Client: A tyrosine on a strand of the target, a bacterial DUF4402 domain-containing protein, faces the second helix of a 93-residue minibinder.

The target is: MMSASNLVLVQTAVLQPQAFVTIAVDTAYVASQQGQNISHGVYMMDNQVSNGSTNEGQMELSTVVPVGSLIGFNTVPINPGSGDTVIITGFTVSQGSVFGSQGYPQQQPPIGTEPVGAYWIGQAMNVGHQTYQIQIKVTVGQLRPISYYVNWDPFITAK

The starting binder is: QIKIFSKESVKKIFKKVNDEQFHEIYRSFFKLYFYALQGQIEYVEEAIDEVIEIIKKYAKKLGLLLKKLAINLIEKLQENGLDIDDSILLKLN

Co-folded model of the target and the binder:
């Protein structure tokens, strides 16, 4: 049987992105709108401004990466201590686009104490520009949690 | 976890601004926090200038609230070992 250290080393080497997208979510605002018509309260940033990323801090971030880049995605609530959680439940991407079928974002083990679903990695397999849709599940409250789903369409360009 | 505003600060801001205005305010502070935390120092000064413009824009509605929050955020970043020049705090006065 393969040793656990071999599996960890292989996964670490393959799954260490240099591009990171952080998605900060105002969970109280999302709950106040019952998850509907969310046009604020989602804040996206990446570390790729030097490569041409724009709309930093906005809901529809426009990420620019070199083709071949691994891109990490993570979600956090903006209200620490609330007990609220935010996870990604999926991406909607098309075949033959920047991610392609082989670079389609995949859920990863969480970073530290974050919930499962808070960390995903995709790969920019093709030169080009695309809109992609992210769906998140926002859970508010600890004793009687209520969940809301939010979708929106950021951009990615690979060059 | 990202902690840029306390629950009390958020409540005070929302008494005076709508969601879109809150989004604009939070975005500027989040950019400053993010660039500093990521060590992207060349973008930190630009983010501070943006926060200063936001403070000026909302001064009539919020008084000194955003200035105090910006000073507190920068002090927290300095306490965590980030090399932010004290002259930056002077720009906020």
């Amino acid at each position: 049987m393969m040793s656990a250290s071999n599996l960890v080393l292989v996964q670490t080497a393959v799954l260490q992105p240099q591009a990171f997208v952080t998605i900060a979510v105002d969970t109280a605002y999302v709950a106040s709108q019952q998850g509907q018509n969310i046009s604020h309260g989602v804040y996206m940033m990446d570390n790729q401004v030097s490569n041409g990323s724009t709309n930093e801090g906005q809901m529809e971030l426009s990420t620019v990466v070199p083709v071949g880049s691994l891109i990490g995605f993570n979600t956090v609530p903006i209200n620490p201590g609330s007990g609220d959680t935010v996870i990604i439940t999926g991406f909607t991407v098309s075949q033959g686009s920047v991610f392609g079928s082989q670079g389609y974002p995949q859920q990863q083990p969480p970073i530290g104490t974050e919930p499962v679903g808070a960390y995903w990695i995709g790969q920019a397999m093709n030169v080009g520009h695309q809109t992609y849709q992210i769906q998140i599940k926002v859970t508010v409250g600890q004793l009687r949690p209520i969940s809301y789903y939010v979708n929106w369409d950021p951009f990615i360009t690979a060059k | 976890q990202i902690k840029i505003f306390s629950k009390e600060s958020v409540k005070k801001i929302f008494k005076k601004v709508n969601d879109e205005q809150f989004h604009e305010i939070y975005r500027s502070f989040f950019k400053l926090y993010f660039y500093a935390l990521q060590g992207q120092i060349e973008y930190v000064e630009e983010a501070i200038d943006e926060v200063i413009e936001i403070i000026k824009k909302y001064a009539k509605k919020l008084g000194l609230l955003l200035k105090k929050l910006a000073i507190n955020l920068i002090e927290k970043l300095q306490e965590n070992g980030l090399d932010i020049d004290d002259s930056i705090l002077l720009k906020l006065n």

Consultant: That is target Tyr43, distinct from the binder's own Tyr43. Every structure and outcome here is computed, and none is measured.

Client: What happens with E20Y and F30R in helix 2? Binder Glu20 rests against target His40, and Phe30 covers target Ala24, Tyr43 and Met45.

Consultant: The pair brings a large predicted loss, with no reliable placement of the binder. Arginine probably suits that largely nonpolar patch poorly, though either change could be responsible.

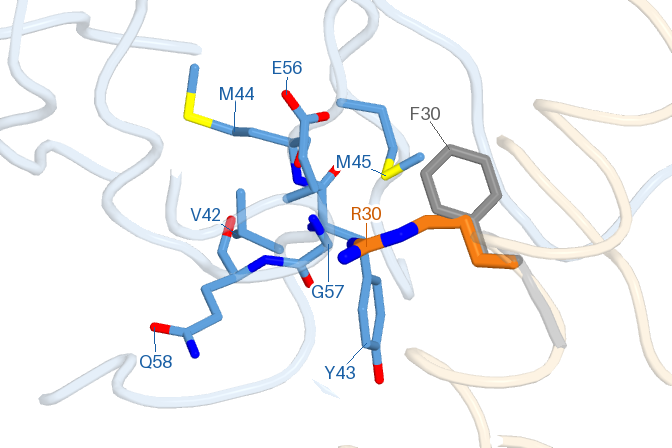
F30R is overlaid on the earlier pose near target Tyr43 and Met45, with the old side chain gray, the new one orange and target residues blue. Only one of the repeated predictions is pictured each time, with dashes for its possible hydrogen bonds; the description keeps to bonds found in a majority of the models.

Client: And F22Y with L92I? Binder Phe22 grazes target Asp26 and Tyr43, while Leu92 in helix 5 has no lasting contact.

Consultant: Predicted binding is improved, and both changes carry forward. Tyr22 also brushes target Ile78, and Ile92 stays off the interface. Such faint contacts do not explain the gain.

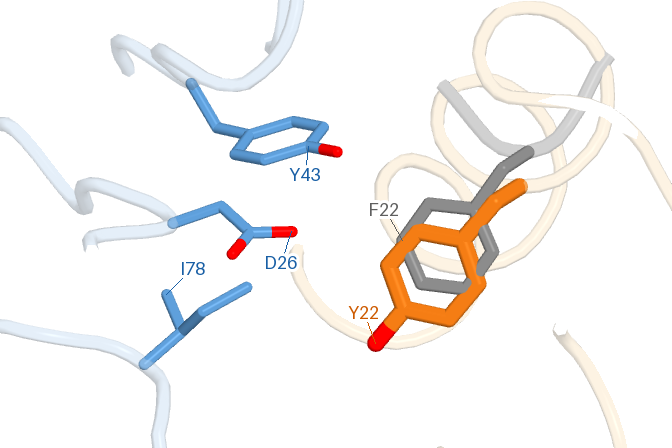
F22Y is shown beside target Asp26, Tyr43 and Ile78.

Client: What about R27Q with F30Y? Binder Arg27 lies along target Tyr43, Gly57 and Gln58 and hydrogen-bonds to the Glu56 backbone; Phe30 occupies its nonpolar patch.

Consultant: This scores far below the best design so far, and its pose is uncertain. Glutamine lacks arginine's reach and charge, and tyrosine may bury a hydroxyl without a partner.

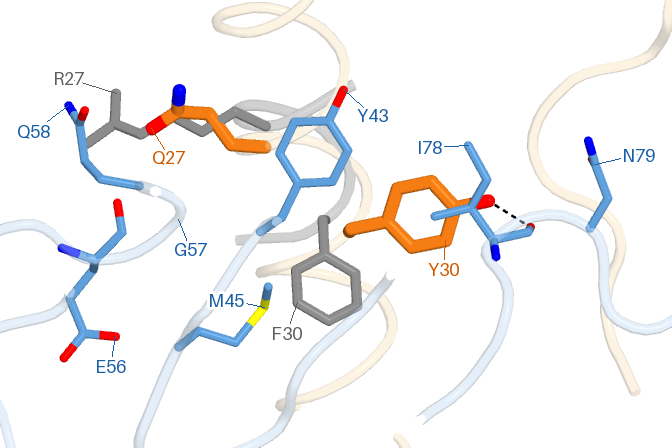
R27Q and F30Y appear with target Tyr43, Met45, Glu56 and Gln58.

Client: How do H23V and F34I fare? Binder His23 touches and hydrogen-bonds to target Tyr43, and Phe34 sits on target Thr22, Met45 and Asp46.

Consultant: The modelled interaction gets much weaker, with no dependable pose. Valine's side chain cannot hydrogen-bond, and isoleucine may cover the strands less well than a flat ring.

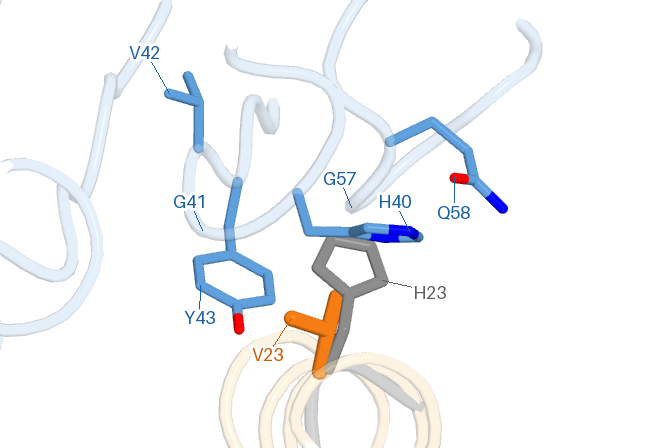
H23V is overlaid on the earlier pose near target His40, Gly41 and Tyr43.

Client: Suppose H23I comes with Q40D? Binder His23 has that bond to target Tyr43, and Gln40, in a loop, meets target Asn47.

Consultant: Together they are expected to hurt badly. No clear pose emerges. Removing the histidine is again a plausible cause, but the new negative charge could contribute.

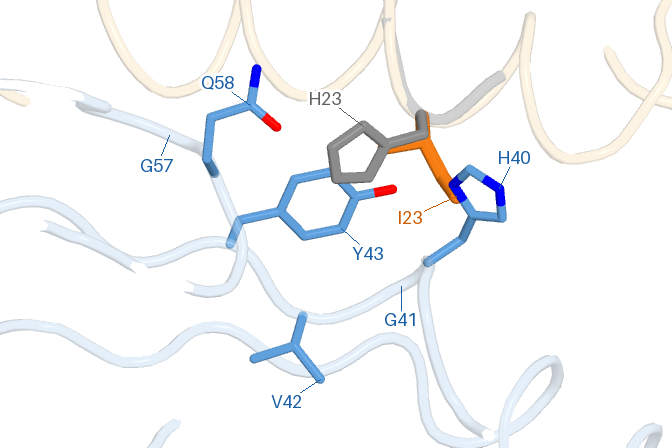
H23I is placed on the earlier pose beside target His40, Gly41 and Tyr43.

Client: What of F14Q and F30I? Binder Phe14, in helix 1, has no consistent target contact, while Phe30 lies over target Ala24, Tyr43 and Met45.

Consultant: The predicted gain is large, making this the best design so far. Ile30 keeps target Tyr43 and Met45 and trades Ala24 for Ile78. Binder Lys31 shifts from target Met45 to Gly57, and His23 stops packing against target Tyr43. Isoleucine plausibly suits the nonpolar patch, but neither change can be credited alone.

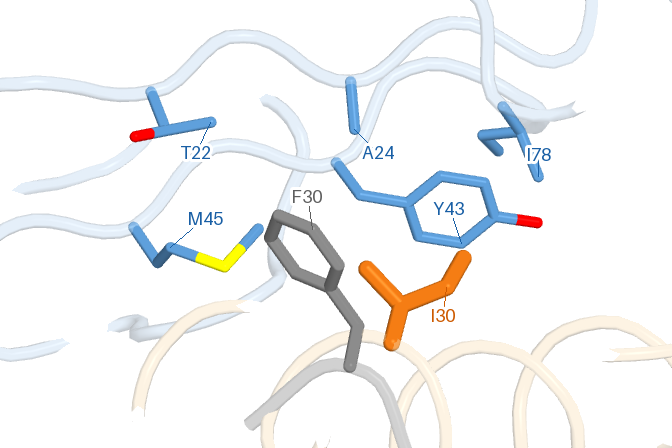
F30I is drawn with target Ala24, Tyr43, Met45 and Ile78.

Client: And D19T with I30F? Binder Asp19 only skims target Tyr29, and Ile30 touches target Tyr43, Met45 and Ile78.

Consultant: This scores above the best design so far and replaces it. Thr19 settles against target Tyr29, perhaps because a neutral, methyl-bearing side chain suits the ring better than a carboxylate. Phe30 regains target Ala24, while binder His23, Lys31 and Phe34 pick up target Tyr43, Met45 and Asp46, respectively. Since Ile30 proves dispensable, the retained F14Q may have helped indirectly.

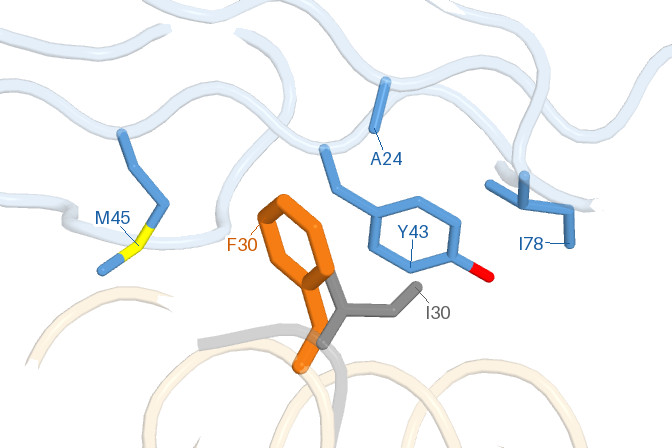
I30F is shown among target Ala24, Tyr43, Met45 and Ile78.

Client: How about F30Y with K31N? Binder Phe30 is back on its patch, and Lys31 reaches target Met45, Glu56 and Gly57.

Consultant: Predicted binding is sharply reduced, and the binder has no settled position. Besides the possible cost of the hydroxyl, asparagine gives up a long, positive side chain near target Glu56.

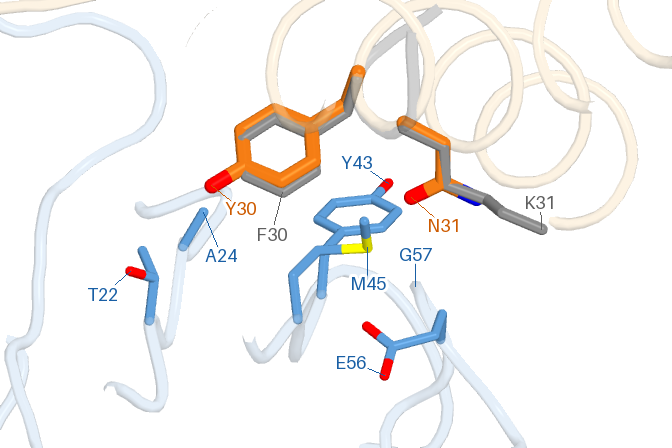
F30Y and K31N are overlaid on the earlier pose near target Ala24, Tyr43, Met45 and Glu56.

Client: What do K7R and R27W do? Binder Lys7, in helix 1, has no regular partner on the target; Arg27 runs along target Tyr43, Gly57 and Gln58.

Consultant: They give a large predicted loss and no trustworthy pose. The likelier cause is tryptophan, whose rigid bulk may not fit where flexible arginine follows the target's loop.

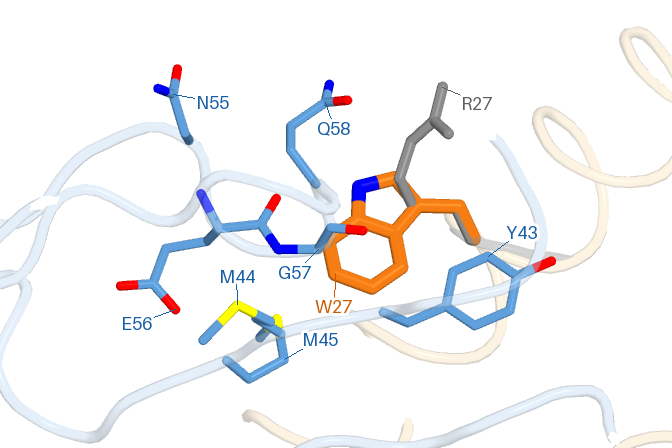
R27W is set on the earlier pose by target Tyr43, Glu56, Gly57 and Gln58.

Client: What if F30Y accompanies K31R? Binder Phe30 and Lys31 both touch target Met45, with the lysine also beside Glu56.

Consultant: The design scores far lower, and its placement is unresolved. Keeping the positive charge brings no rescue, which casts suspicion on Tyr30, although that change has not appeared alone.

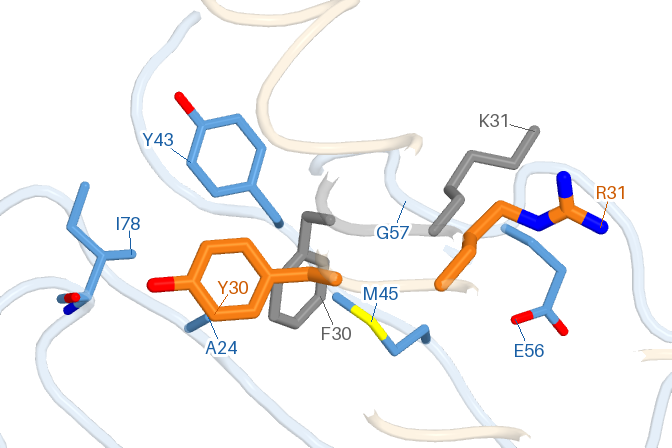
F30Y and K31R appear beside target Ala24, Tyr43, Met45 and Glu56.

Client: And K3H with F34W? Binder Lys3, in a loop, now lacks a stable contact, while Phe34 covers target Thr22, Met45 and Asp46.

Consultant: The modelled interaction gets far weaker. His3 touches target Pro80, and Trp34 keeps target Thr22 and Met45 but loses Asp46. The larger ring may sit less well, though these modest shifts hardly explain so large a drop.

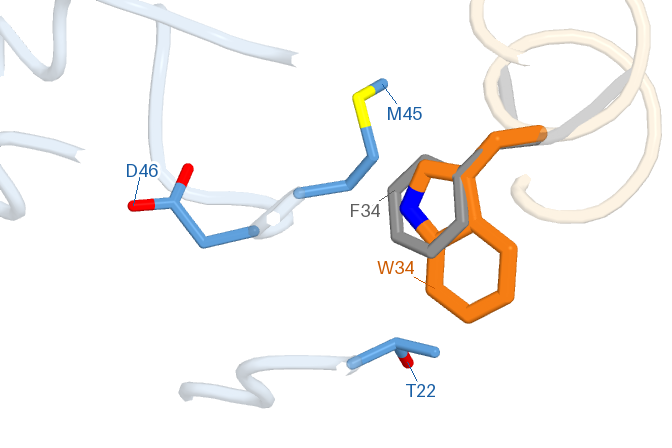
F34W is drawn against target Thr22, Met45 and Asp46.

Client: Where do H23L and K31S land? Binder His23 now nestles among target Asp26, Tyr29, His40, Gly41 and Tyr43, hydrogen-bonding to Tyr43. Lys31 meets target Met45, Glu56 and Gly57.

Consultant: They score far below the best design so far, without a convincing pose. Leucine probably fails to satisfy this partly polar pocket, and serine lacks lysine's length and charge.

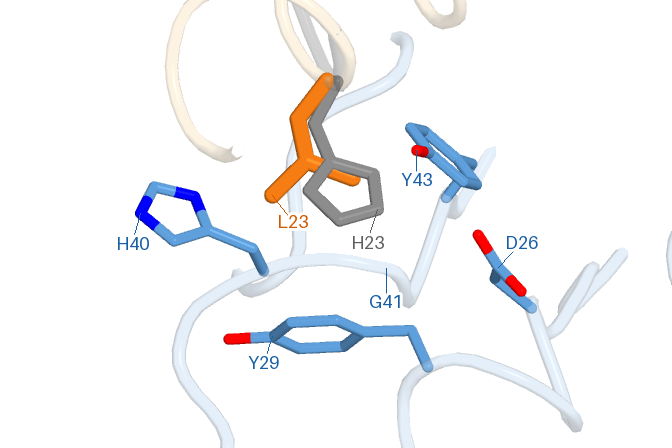
H23L is overlaid on the earlier pose among target Asp26, Tyr29, His40 and Tyr43.

Client: What about K3D with H23I? Binder Lys3 has no steady partner, and His23 fills that pocket.

Consultant: Expect them to hurt greatly; the binder is not reliably placed. With Lys3 off the interface, the lost histidine ring and hydrogen bond seem the better explanation.

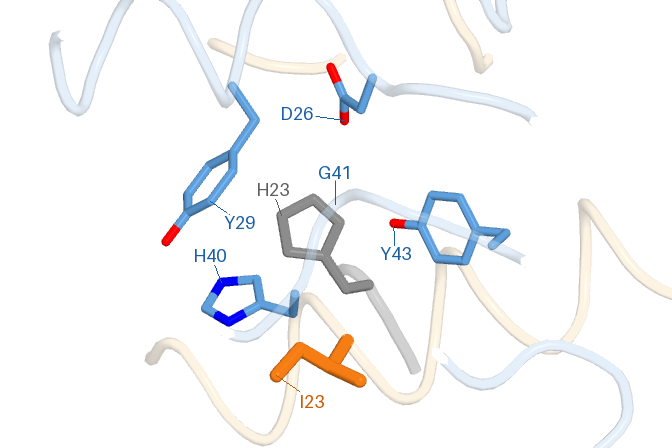
H23I is shown with target Asp26, Tyr29, His40 and Tyr43.

Client: And H23I with Y26L? Binder His23 bonds to target Tyr43, and Tyr26 leans on target Tyr43 and Ile78.

Consultant: Predicted binding is greatly reduced, leaving the pose in doubt. Both changes remove rings beside target Tyr43, but other designs with H23I fare poorly too, so Leu26's share is unknown.

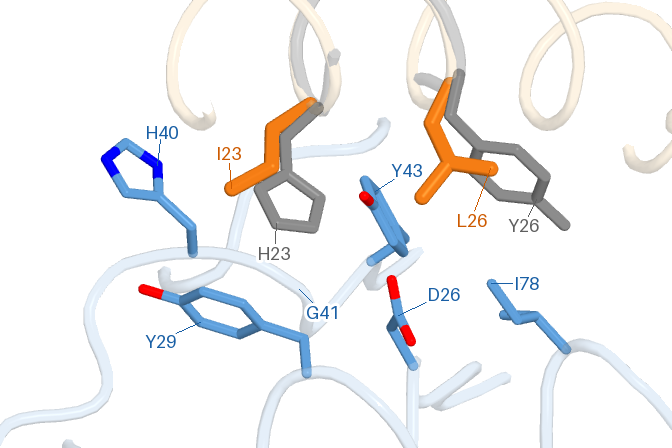
H23I and Y26L are laid on the earlier pose near target His40, Tyr43 and Ile78.

Client: How does E20N with H23W compare? Binder Glu20 touches target His40, which also lines the pocket around His23.

Consultant: The result is a large predicted loss with no well-defined pose. Tryptophan is aromatic and can donate a hydrogen bond, but may be too big here. Losing Glu20 could also matter.

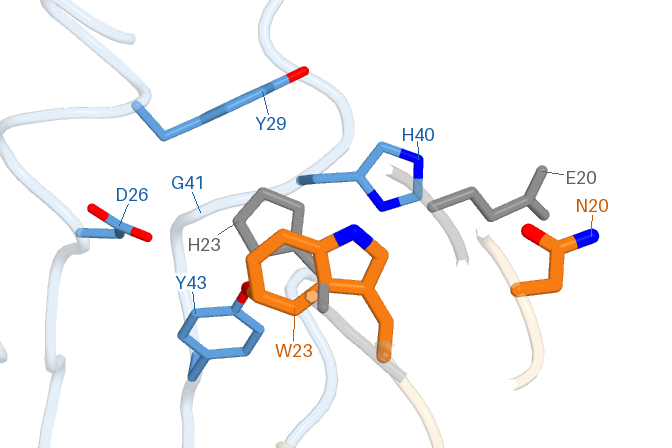
H23W and E20N appear with target Asp26, Tyr29, His40 and Tyr43.

Client: What happens with E20D and Y43F? Binder Glu20 rests on target His40. The binder's Tyr43, in helix 3, touches target Val49 and hydrogen-bonds to the Ser50 backbone.

Consultant: The modelled interaction gets much weaker. Phe43 keeps target Val49 but loses the backbone bond. Asp20 hydrogen-bonds to target His40, which binder Thr19 now touches, while His23 loses target Tyr29 and Gly41. The missing hydroxyl, a shift caused by the shorter acid, or both may be responsible.

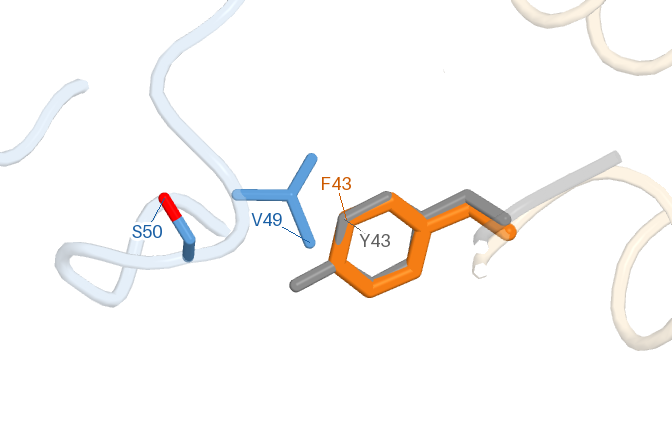
Binder change Y43F is shown beside target Val49 and Ser50.

Client: Which design is best overall?

Consultant: The one carrying F14Q, D19T, F22Y and L92I. It scores far above the start and has a confidently predicted interface.

Its sequence is: QIKIFSKESVKKIQKKVNTEQYHEIYRSFFKLYFYALQGQIEYVEEAIDEVIEIIKKYAKKLGLLLKKLAINLIEKLQENGLDIDDSILLKIN

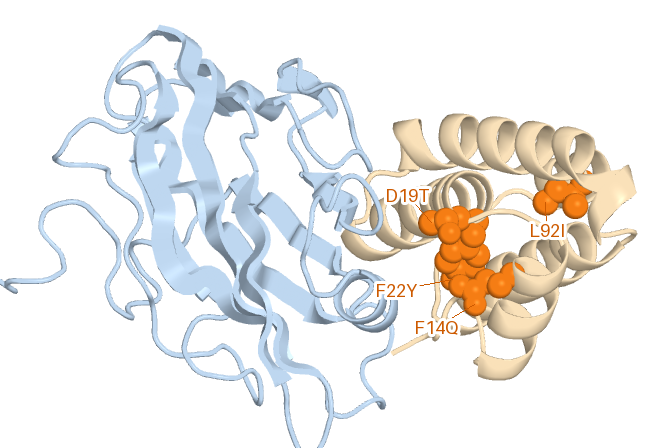
The whole final complex shows the target in pale blue and the binder in pale orange, with side chains that differ from the start as orange spheres.

Client: So what does this target want from a binder?

Consultant: The predictions favor a helix that surrounds target Tyr43 and Met45. On the binder, that means a compact, hydrogen-bonding His23, phenylalanines at 30 and 34 over the strands, and long, positive Arg27 and Lys31 along the loop from target Glu56 to Gln58. Isoleucine also appears tolerated at 30. Binder Thr19, Glu20, Tyr26, Tyr35, Gln40 and Tyr43 complete the interface, the last bonding to the target backbone.

Because the changes come in pairs, individual preferences remain inferences. Still, the predictions favor avoiding aliphatic residues at 23, tryptophan at 23, 27 or 34, arginine or tyrosine at 30, and shorter, neutral side chains at 27 and 31.